# Fitting an antibody Fv to a DUF503 domain-containing protein

A surface of exposed β-strands and charged side chains poses an awkward chemical problem. Its polar groups are already well served by water, so a binder must replace the hydrogen bonds it displaces while finding enough nonpolar surface to pack against. The site considered here, on a DUF503 domain-containing protein from Armatimonadota, is of this kind, with arginines and acidic residues lying close together. All structures and outcomes below came from computational prediction, and real binding may differ.

Target sequence: MLIGALTVSYRLEGVETLKAKRQVVRGLLDSARNKFRIAAAEVEDLNLIGNVTLGFAAVSNDRRHLASLLQHLKEHLDSRMSYRITELREEVFEV

Starting Fv: VH: EVQLVESGGGLVQPGGSLRLSCAASGFSITTSAQVWVRQAPGKGLEWVAFITPVSGKTYYADTMKGRFTISRDNSKNTLYLQMNSLRAEDTAVYYCTRLTYTPYPEGVWGQGTLVTVSS VL: DIQMTQSPSSLSASVGDRVTITCSASSSIYDVYWYQQKPGKSPKPWIYRTNNLESGVPSRFSGSGSGTDFTLTISSLQPEDFATYYCQHDYGGKLTFGQGTKVEIK

In silico complex, binder last:
């Protein structure tokens, strides 16, 4: 069984409260979940207003399918750019 | 072993063009923002341009707009700065850097390459 | 566009002195990043997200601030702290550096 993991960090602008940040985060997570069958959460920077770090995970028995899924997820996340992606980390493990 | 190495600096006449290169090793330039920063002799740091991960969206300082182009070649793990219509005030050491807003991965700066614009 | 103004432009202090450098933004910002640069060398990341020391930075350094006013403090100045310090901010995809503060040892 293969697990694909993706961590994506964003720099925000025009967001002044943690409440407003949580709305942004919910929107990004919901958008990804609606398009992909994927686990998603905010995983770091929860108390910082200007930064968001999201984690995603998927399972597959096919490495090519998993690579394609992660690539489409990255493109989807990047296409919703009211907010700038600053960095990302990607890993694939066998379990 | 993470490293950025700039090259391509030199003497050029006003109105001329120059392309700077920045070779990255120990990491992929597609996983973080890559940035050009310059420093005129005896002066402070000035941001020039950056390129984002994934799709490579580009951003420029207002003073460079239309004259400078940031790009990358992912297969060579190399960042570029194309500089056109050079002026004397573009004389500076040009640094490439990986600026990050998280502690992982760490920020990295190259040693810089000198560009001199003089007749 | 946000302007970043450092104060003072330069200062001279004795070993052991407490030194404070300020960085003021023209409008409210989330955070600042600090860099140390010694003559003839590339800048080094020093403090990230206003108040977090980069790896290897001595504990005599600290950062603080919010809104428009941010500080870098050296609690007991040492000879190796001779350098120029820059604050930096990223807003709307525009990176802005302060003009720098040169710290000289008396």
């Amino acid at each position: 069984m293969l697990i694909g993991a993706l961590t994506v960090s964003y720099r925000l602008e025009g967001v002044e409260t943690l409440k407003a940040k949580r709305q942004v985060v919910r929107g990004l997570l919901d958008s990804a979940r609606n398009k992909f069958r994927i686990a998603a959460a905010e995983v770091e920077d929860l108390n910082l207003i200007g930064n968001v770090t999201l984690g995603f995970a998927a399972v597959s028995n096919d490495r090519r399918h998993l690579a394609s899924l992660l690539q489409h997820l990255k493109e989807h996340l990047d296409s919703r750019m009211s907010y700038r992606i600053t960095e990302l980390r990607e890993e694939v493990f066998e379990v | 072993e993470v490293q950025l190495v700039e090259s391509g600096g030199g003497l050029v006449q006003p109105g001329g063009s120059l392309r700077l290169s920045c070779a990255a090793s120990g990491f992929s330039i597609t996983t973080s923002a890559q940035v050009w920063v310059r420093q005129a002799p005896g002066k402070g740091l000035e941001w020039v341009a950056f390129i984002t991960p994934v799709s490579g969206k580009t951003y420029y300082a207002d003073t460079m707009k239309g004259r400078f182009t940031i790009s990358r070649d992912n297969s060579k793990n190399t960042l570029y700065l194309q500089m056109n219509s050079l002026r004397a005030e573009d004389t500076a050491v040009y640094y490439c850097t990986r600026l990050t807003y998280t502690p992982y991965p760490e920020g990295v700066w190259g040693q810089g390459t000198l560009v001199t614009v003089s007749s | 566009d946000i302007q970043m103004t450092q104060s003072p432009s330069s200062l001279s202090a004795s070993v052991g002195d407490r030194v404070t450098i300020t960085c003021s933004a023209s409008s409210s910002i989330y955070d600042v990043y600090w860099y140390q640069q010694k003559p003839g060398k590339s800048p080094k990341p020093w403090i990230y997200r206003t108040n977090n020391l980069e790896s290897g930075v001595p504990s005599r350094f600290s950062g603080s601030g919010s809104g428009t006013d941010f500080t870098l403090t050296i609690s007991s100045l040492q000879p190796e702290d001779f350098a120029t310090y820059y604050c930096q901010h990223d807003y709307g995809g525009k990176l802005t550096f302060g003009q720098g503060t040169k710290v000289e040892i008396k």

Residues are numbered sequentially along each chain, without a standard antibody scheme. Binder residues are marked heavy or light, and all others belong to the target.

In the starting model, heavy CDR-H1 paired backbone to backbone with the strand carrying Thr86 and Leu88. CDR-H2 lay against Asp78 and Arg84, and CDR-H3 reached Glu87. The light chain covered the stretch from Arg11 to Val15 and the loop from Asp45 to Gly50. Each variant was built on the best design so far and compared with it.

## 1. Light Y33W/D90E

Light Tyr33 in CDR-L1 only grazed Arg11. Light Asp90 in CDR-L3 hydrogen-bonded to Arg11 through its backbone and formed a salt bridge with Arg84. Predicted binding was far weaker with both enlarged, and the starting design was retained.

The model could not place the variant reliably on the target. Extra bulk near Arg11 may have caused crowding, but this variant did not separate the two swaps.

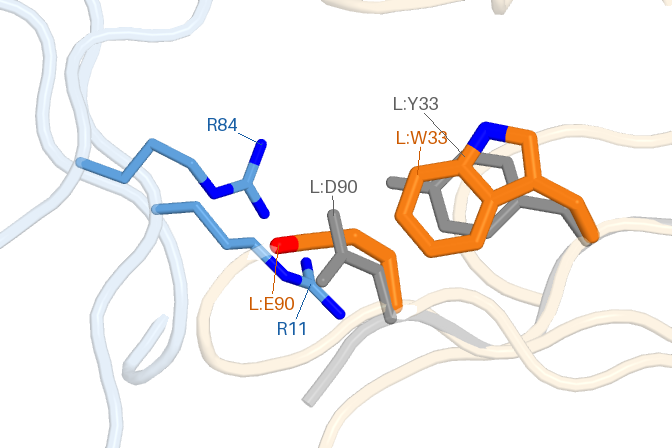
Light Y33W/D90E is laid onto the earlier pose near Arg11 and Arg84, with old side chains gray, new ones orange and target residues blue. These views use one predicted model apiece and draw its polar contacts as dashes; the text goes by what most predictions agree on, which may be fewer bonds.

## 2. Heavy T52Y

Heavy Thr52 in CDR-H2 packed against Arg84. With tyrosine there, the variant came out ahead in the prediction and became the best design so far.

Heavy Tyr52 also lay against Arg84, and light Asp90 gained a salt bridge with Arg11. An aromatic ring offers a broad face to arginine's long chain and flat guanidinium group, which may explain the gain.

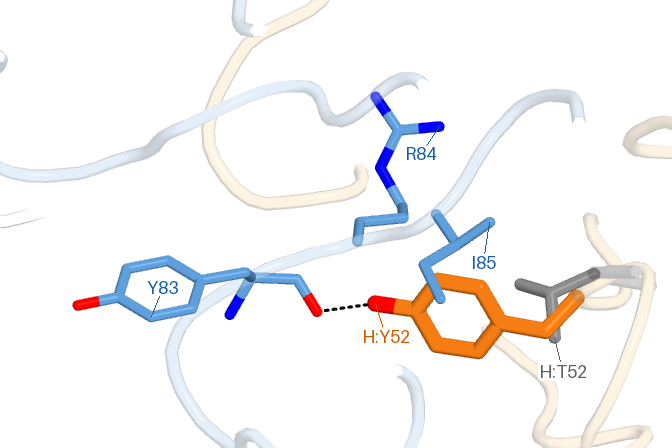
Heavy T52Y is shown with Tyr83, Arg84 and Ile85.

## 3. Light Y30R

Light Tyr30 in CDR-L1 hydrogen-bonded to the backbone of Val15 and packed against Val15, Ile49 and Gly50. The predicted effect of arginine was strongly negative, and the swap was dropped.

No dependable pose emerged. In this background, a flexible cation near Arg11 may have been a poor substitute for a ring resting on nonpolar loop residues.

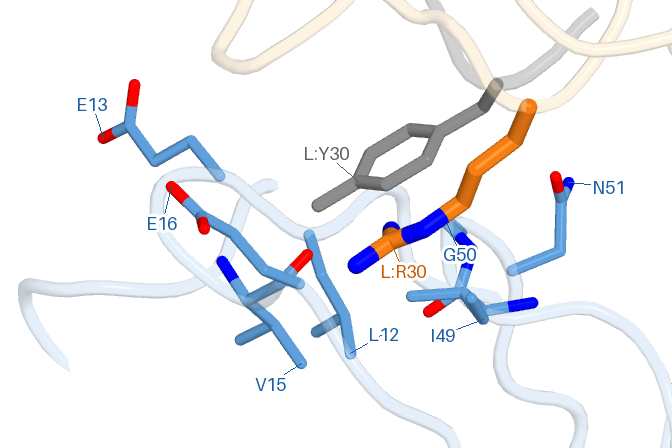
Light Y30R is overlaid on the earlier pose beside Leu12, Val15, Ile49 and Gly50.

## 4. Heavy P105S and light D90E

Heavy Pro105 in CDR-H3 had no consistent target contact, while light Asp90 held Arg11 by a backbone hydrogen bond and a salt bridge. Predicted binding was stronger, and both swaps were carried forward.

Heavy Ser105 hydrogen-bonded to Glu87, and light Glu90 kept both links to Arg11. Heavy Thr102 now packed on Glu87, and heavy Tyr104 packed on Thr7 and hydrogen-bonded to Glu44, although light Arg49 lost its packing on Leu48. Replacing proline with a hydroxyl donor may have let CDR-H3 settle against the acidic residues, but neither swap could be credited alone. Since light D90E was accommodated here, light Y33W became the likelier problem in variant 1.

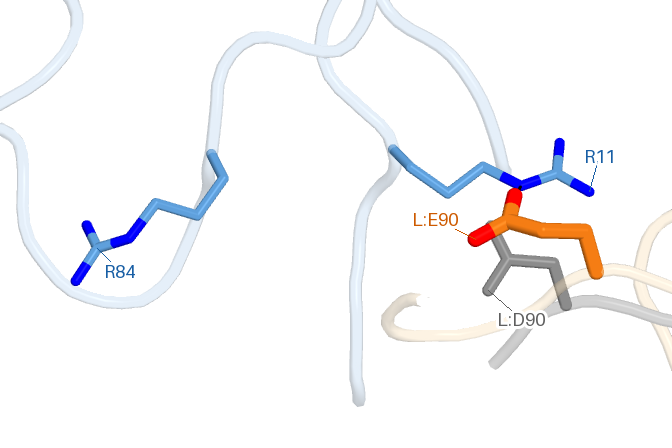
Light D90E is shown with Arg11 and Arg84.

## 5. Heavy T31I/S105K

Heavy Thr31 in CDR-H1 packed on Leu88 and paired with its backbone, and heavy Ser105 hydrogen-bonded to Glu87. This variant was predicted to bind worse and was set aside.

Heavy Ile31 preserved the Leu88 contacts. Heavy Lys105 lay against Glu87 without the hydrogen bond and brought its positive charge close to Arg89, while heavy Tyr101 lost a backbone hydrogen bond to Asn51. The lysine was the more plausible culprit, since a charge that suits one target residue can repel its neighbor.

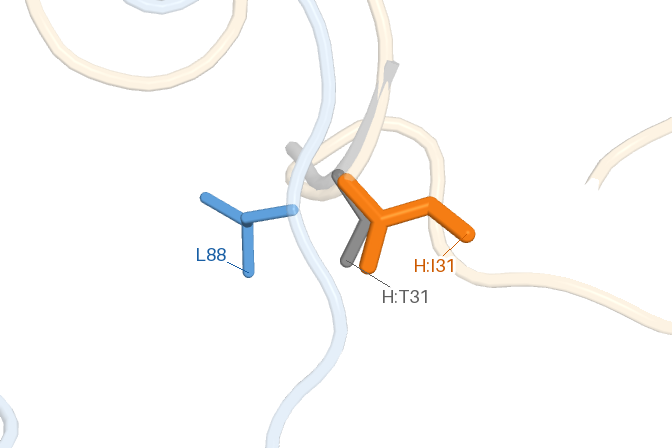
Heavy T31I is shown beside Leu88.

## 6. Heavy P53H and light G92R

Heavy Pro53 in CDR-H2 packed on Ile85 and Thr86, and light Gly92 in CDR-L3 brushed Glu13. The pair fell far behind in the prediction, and neither swap was kept.

Heavy His53 retained only Thr86, and light Arg92 made glancing contact with Ser82 and Arg84. Heavy Tyr52 shifted from Thr86 toward Asp78 and the Ile85 backbone. Heavy Ala33 lost its backbone bond to Thr86, and heavy Thr31 stopped packing on Leu88. Either swap may have disturbed the strand pairing, and the new contacts apparently did not compensate.

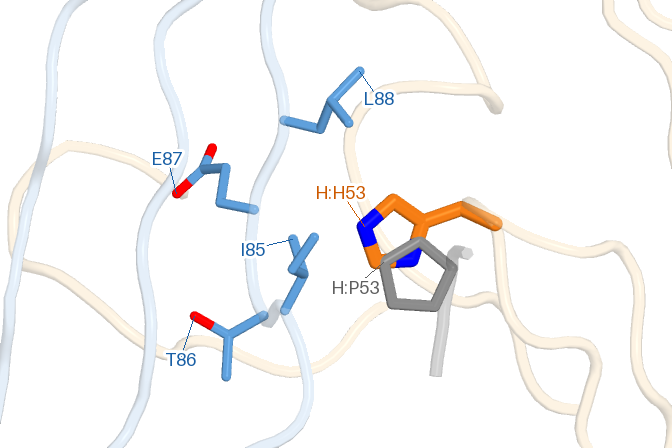
Heavy P53H is shown with Ile85, Thr86, Glu87 and Leu88.

## 7. Heavy A33D

Heavy Ala33 in CDR-H1 formed a backbone-to-backbone hydrogen bond with Thr86. Aspartate made predicted binding much weaker, so alanine stayed.

The variant had no reliable docked position. Backbone pairing brings two chains very close, and the site probably lacked the room or the water access that a carboxylate needs.

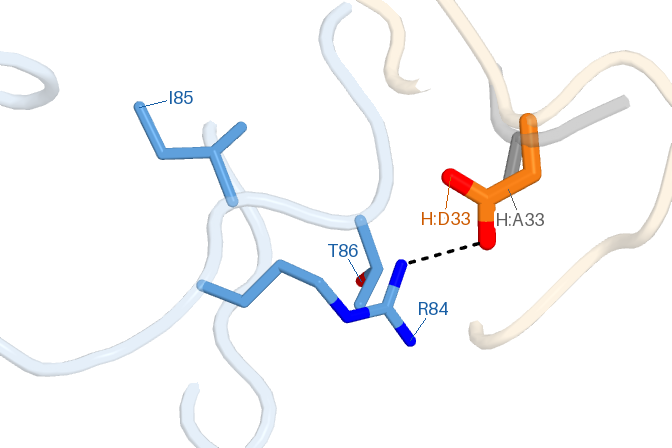
Heavy A33D is shown with Arg84, Ile85 and Thr86.

## 8. Heavy S55Y and light Y30M

Heavy Ser55 in CDR-H2 rested against Arg84. Light Tyr30 bonded to the Val15 backbone and packed on Ile49 and Gly50. The variant was markedly inferior by the computed score and was discarded.

Heavy Tyr55 packed on Glu75 and Asp78, while light Met30 touched Arg11 and Gly50 and left Val15 and Ile49. CDR-H3 lost contacts with Asn51, Glu44 and Thr7. Changes at opposite ends of the interface may have shifted the whole Fv, though their separate shares were unknown.

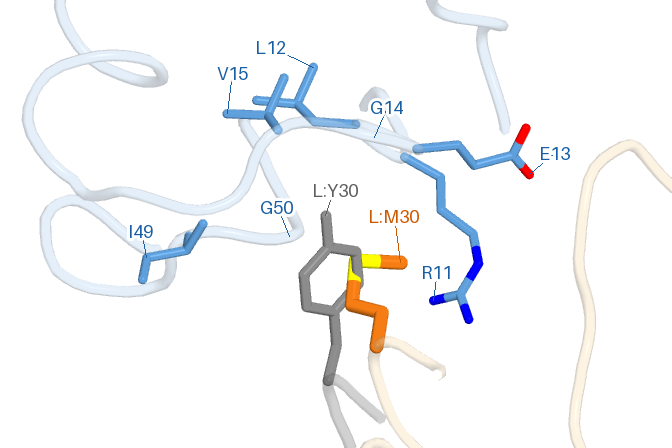
Light Y30M is shown with Arg11, Val15, Ile49 and Gly50.

## 9. Light Y30R

Arginine again replaced light Tyr30, which contacted Val15, Ile49 and Gly50, now in a background containing heavy Ser105 and light Glu90. Predicted binding was essentially unchanged, and tyrosine was retained.

Light Arg30 packed on Arg11 and Gly50 and hydrogen-bonded to the Leu12 backbone, at the price of lying near the like charge of Arg11. Light Gly92 gained a backbone bond to Glu13, while heavy Tyr101 and heavy Pro103 lost contacts. Gains and losses may have balanced. The contrast with variant 3 showed that a swap's predicted effect can depend on the rest of the design.

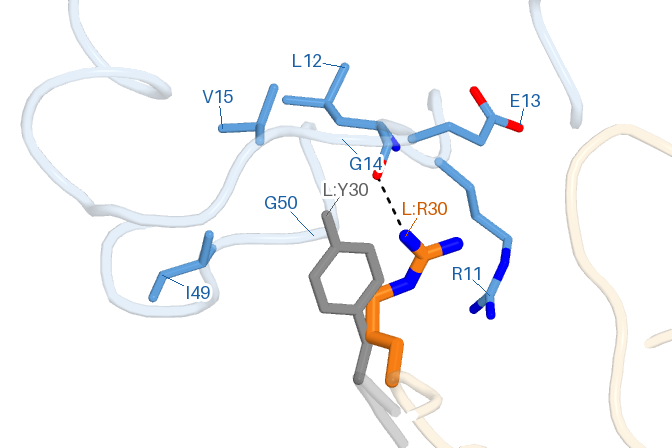
Light Y30R is shown with Arg11, Leu12, Val15, Ile49 and Gly50.

## 10. Heavy T102I

Heavy Thr102 in CDR-H3 both packed on Glu87 and hydrogen-bonded to it. The isoleucine variant was predicted to bind far worse and was not adopted.

The model found no convincing arrangement for the complex. Isoleucine keeps threonine's branching but is larger and has no hydroxyl, so it probably pressed a nonpolar group against a carboxylate that needed a donor.

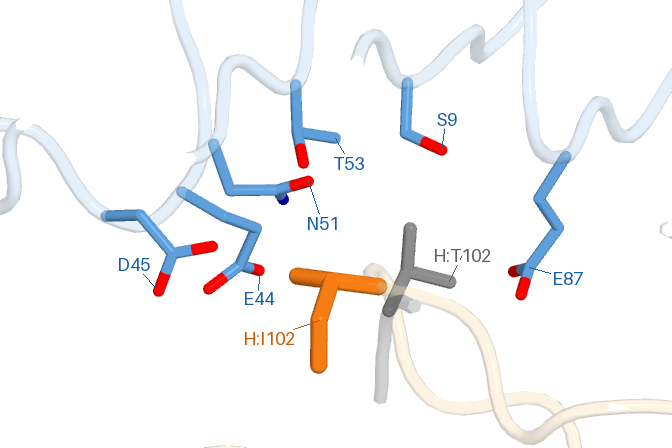
Heavy T102I is overlaid on the earlier pose among Ser9, Glu44, Asn51, Thr53 and Glu87.

## 11. Light R49T/Y91H

Light Arg49 in CDR-L2 formed a salt bridge with Asp45. Light Tyr91 in CDR-L3 packed on Glu13 and hydrogen-bonded to the Gly14 backbone. The predicted effect was negative, and both original residues stayed.

Light Thr49 merely brushed Asn51, and light His91 kept the Glu13 packing without the Gly14 bond. Both shorter side chains seemed unable to reach their former polar partners, and either loss could have contributed.

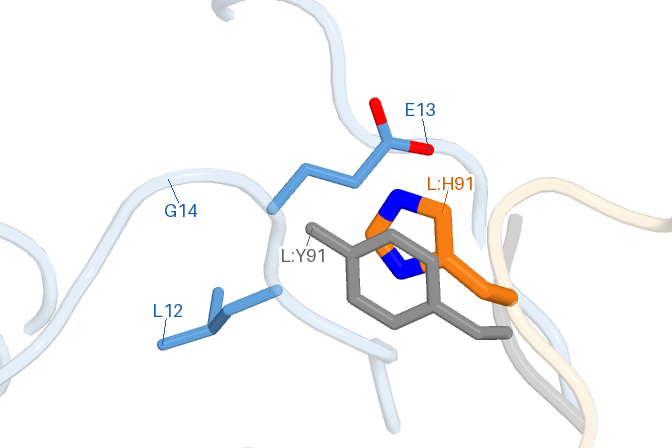
Light Y91H is shown with Leu12, Glu13 and Gly14.

## 12. Light Y30F

This swap removed just the hydroxyl of light Tyr30, the residue bonded to the Val15 backbone and packed on Ile49 and Gly50. The variant came out level in the prediction, leaving the best design so far in place.

Light Phe30 packed only on Gly50, while light Arg49 touched Asn51 and came close to the like charge of Arg11. The Val15 bond thus appeared dispensable in this background, perhaps because water could satisfy that backbone group about as well.

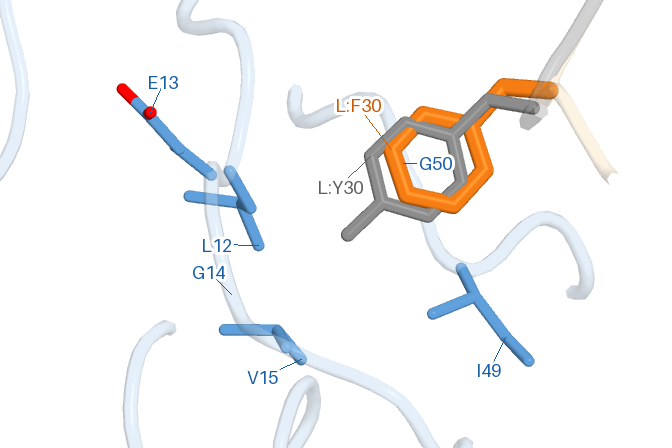
Light Y30F is shown with Leu12, Val15, Ile49 and Gly50.

## 13. Heavy Y52N and light Y30N

Heavy Tyr52 packed on Arg84 and Thr86, and light Tyr30 contacted Val15, Ile49 and Gly50. With asparagine at both positions, predicted binding was far weaker, and the variant was dropped.

No trustworthy pose remained. Small amides probably could not replace the packing surface of the two rings, although the loss could not be assigned to either position.

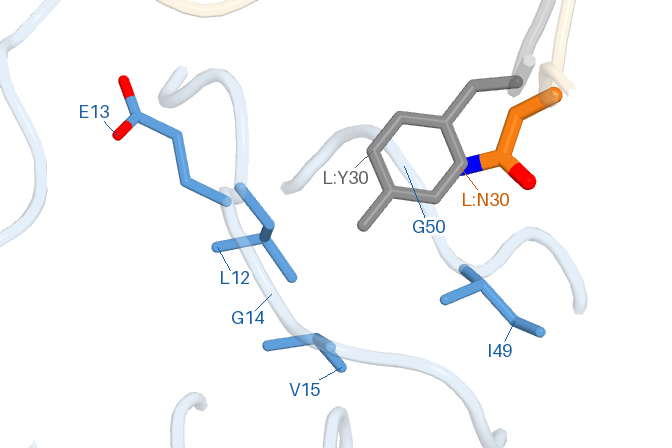
Light Y30N is laid onto the earlier pose beside Leu12, Val15, Ile49 and Gly50.

## 14. Light G93A

Light Gly93 in CDR-L3 made no lasting contact with the target. The alanine variant was superior by the computed score and became the best design so far.

Light Ala93 made no lasting contact either, and the only addition was distant packing of heavy Tyr104 on Arg89. The contacts did not readily explain the gain. Alanine permits fewer backbone conformations than glycine and may have steadied the loop carrying light Glu90 and light Tyr91.

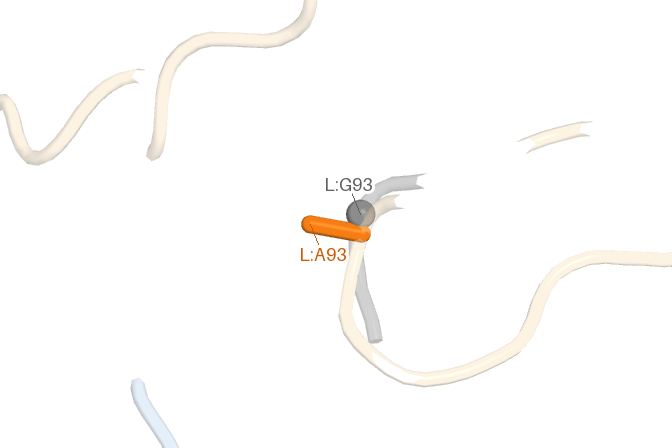
Light G93A is shown, with no target residue close enough to be drawn.

## 15. Heavy Y52H

Histidine replaced heavy Tyr52, which lay against Arg84 and Thr86. The predicted effect was large and negative, so tyrosine stayed.

The complex could not be modelled with confidence. Aromaticity alone seemed insufficient: the smaller, more polar imidazole probably made a poorer cover for the arginine.

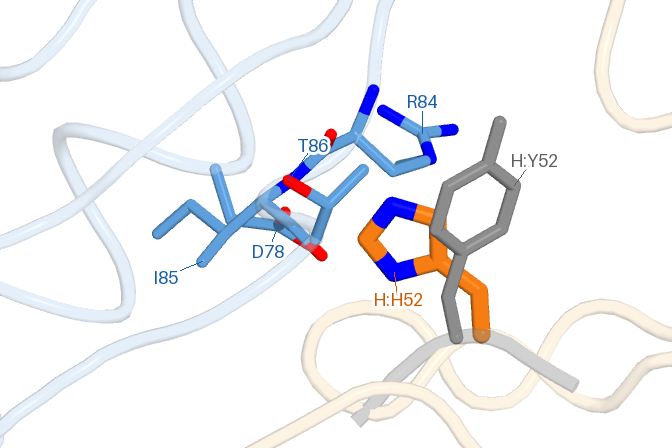
Heavy Y52H is overlaid on the earlier pose with Asp78, Arg84, Ile85 and Thr86.

## 16. Heavy S32G/A33D

In CDR-H1, heavy Ser32 lightly touched Thr86 and Glu87, and heavy Ala33 paired with the Thr86 backbone. This variant was predicted to bind much worse and was discarded.

It yielded no reliable pose. Any flexibility added by glycine did not make room for the aspartate, which by itself had produced a similar result in variant 7.

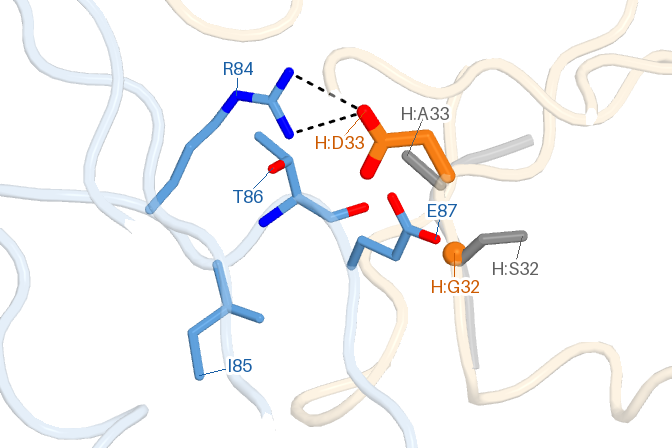
Heavy S32G/A33D is shown with Arg84, Ile85, Thr86 and Glu87.

## 17. Heavy A33D

Heavy Ala33, backbone partner of Thr86, was swapped alone in the design containing light Ala93. The variant finished far behind in the prediction, and alanine was kept.

Once more the model could not settle on a pose. Recurrence across backgrounds supported the inference that aspartate fitted poorly beside this strand.

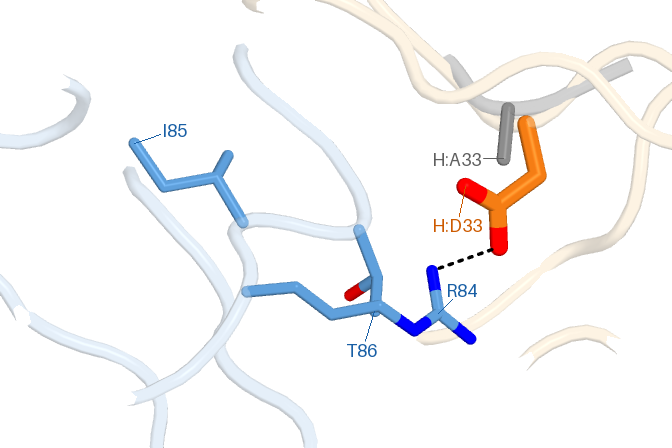
Heavy A33D is shown beside Arg84, Ile85 and Thr86.

## 18. Heavy Y52T

Heavy Tyr52, packed on Arg84 and Thr86, was returned to the starting threonine. Predicted binding was much weaker, and the reversal was not kept.

Heavy Thr52 touched Arg84 but not Thr86. Heavy Val54 moved from Ile85 to Leu88, and heavy Tyr101 left Arg11. A new hydrogen bond from heavy Ser55 to Asp78 and a salt bridge from light Glu90 to Arg84 did not make up the difference. Together with variants 2 and 15, this suggested that tyrosine's broad ring helped seat CDR-H2.

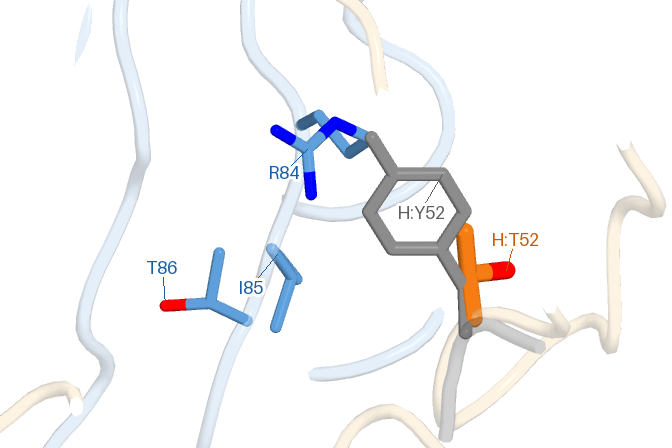
Heavy Y52T is shown with Arg84, Ile85 and Thr86.

## The resulting design

The best design overall was variant 14, carrying heavy T52Y/P105S and light D90E/G93A. Its interface was modelled with confidence, and its predicted binding was far stronger than that of the starting Fv.

Final Fv: VH: EVQLVESGGGLVQPGGSLRLSCAASGFSITTSAQVWVRQAPGKGLEWVAFIYPVSGKTYYADTMKGRFTISRDNSKNTLYLQMNSLRAEDTAVYYCTRLTYTPYSEGVWGQGTLVTVSS VL: DIQMTQSPSSLSASVGDRVTITCSASSSIYDVYWYQQKPGKSPKPWIYRTNNLESGVPSRFSGSGSGTDFTLTISSLQPEDFATYYCQHEYGAKLTFGQGTKVEIK

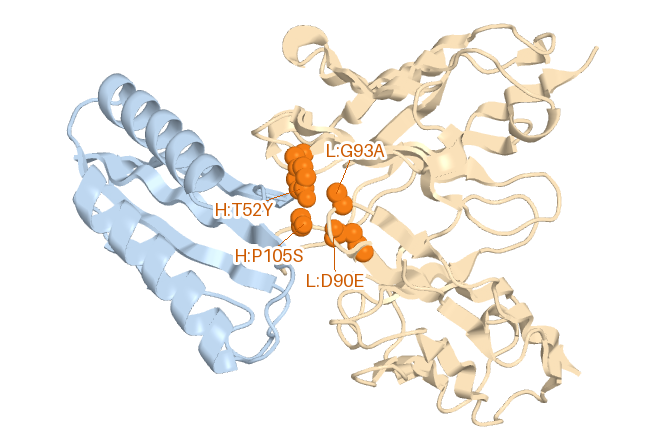
The whole final complex is shown with the target pale blue, the binder pale orange and side chains that differ from the start as orange spheres.

## What the predictions favored

The heavy chain held the stretch from Arg84 to Arg89. The predictions favored intact backbone pairing of heavy Thr31 and heavy Ala33 with Leu88 and Thr86, with a small, uncharged side chain at heavy 33. They preferred tyrosine at heavy 52, over Arg84 and Thr86, with compact heavy Pro53 beside it. Glu87 was well served by small hydroxyl donors at heavy 102 and heavy 105, while heavy Tyr104 spanned Thr7, Glu44 and Arg89.

On the light chain, the favored design met charge with opposite charge: light Asp31 and light Glu90 at Arg11, and light Arg49 at Asp45. Light Tyr91 covered Glu13 and Gly14, and alanine was preferred to glycine at light 93 despite lacking a steady contact. Light 30 was more permissive, accepting phenylalanine and, in one background, arginine, though neither improved on tyrosine.

The clearest swaps to avoid were aspartate at heavy 33, isoleucine at heavy 102, and histidine or threonine at heavy 52. Paired swaps gave less certain warnings against lysine near Arg89, added bulk at light 33, light 92, heavy 53 or heavy 55, and shorter side chains at light 49 and light 91.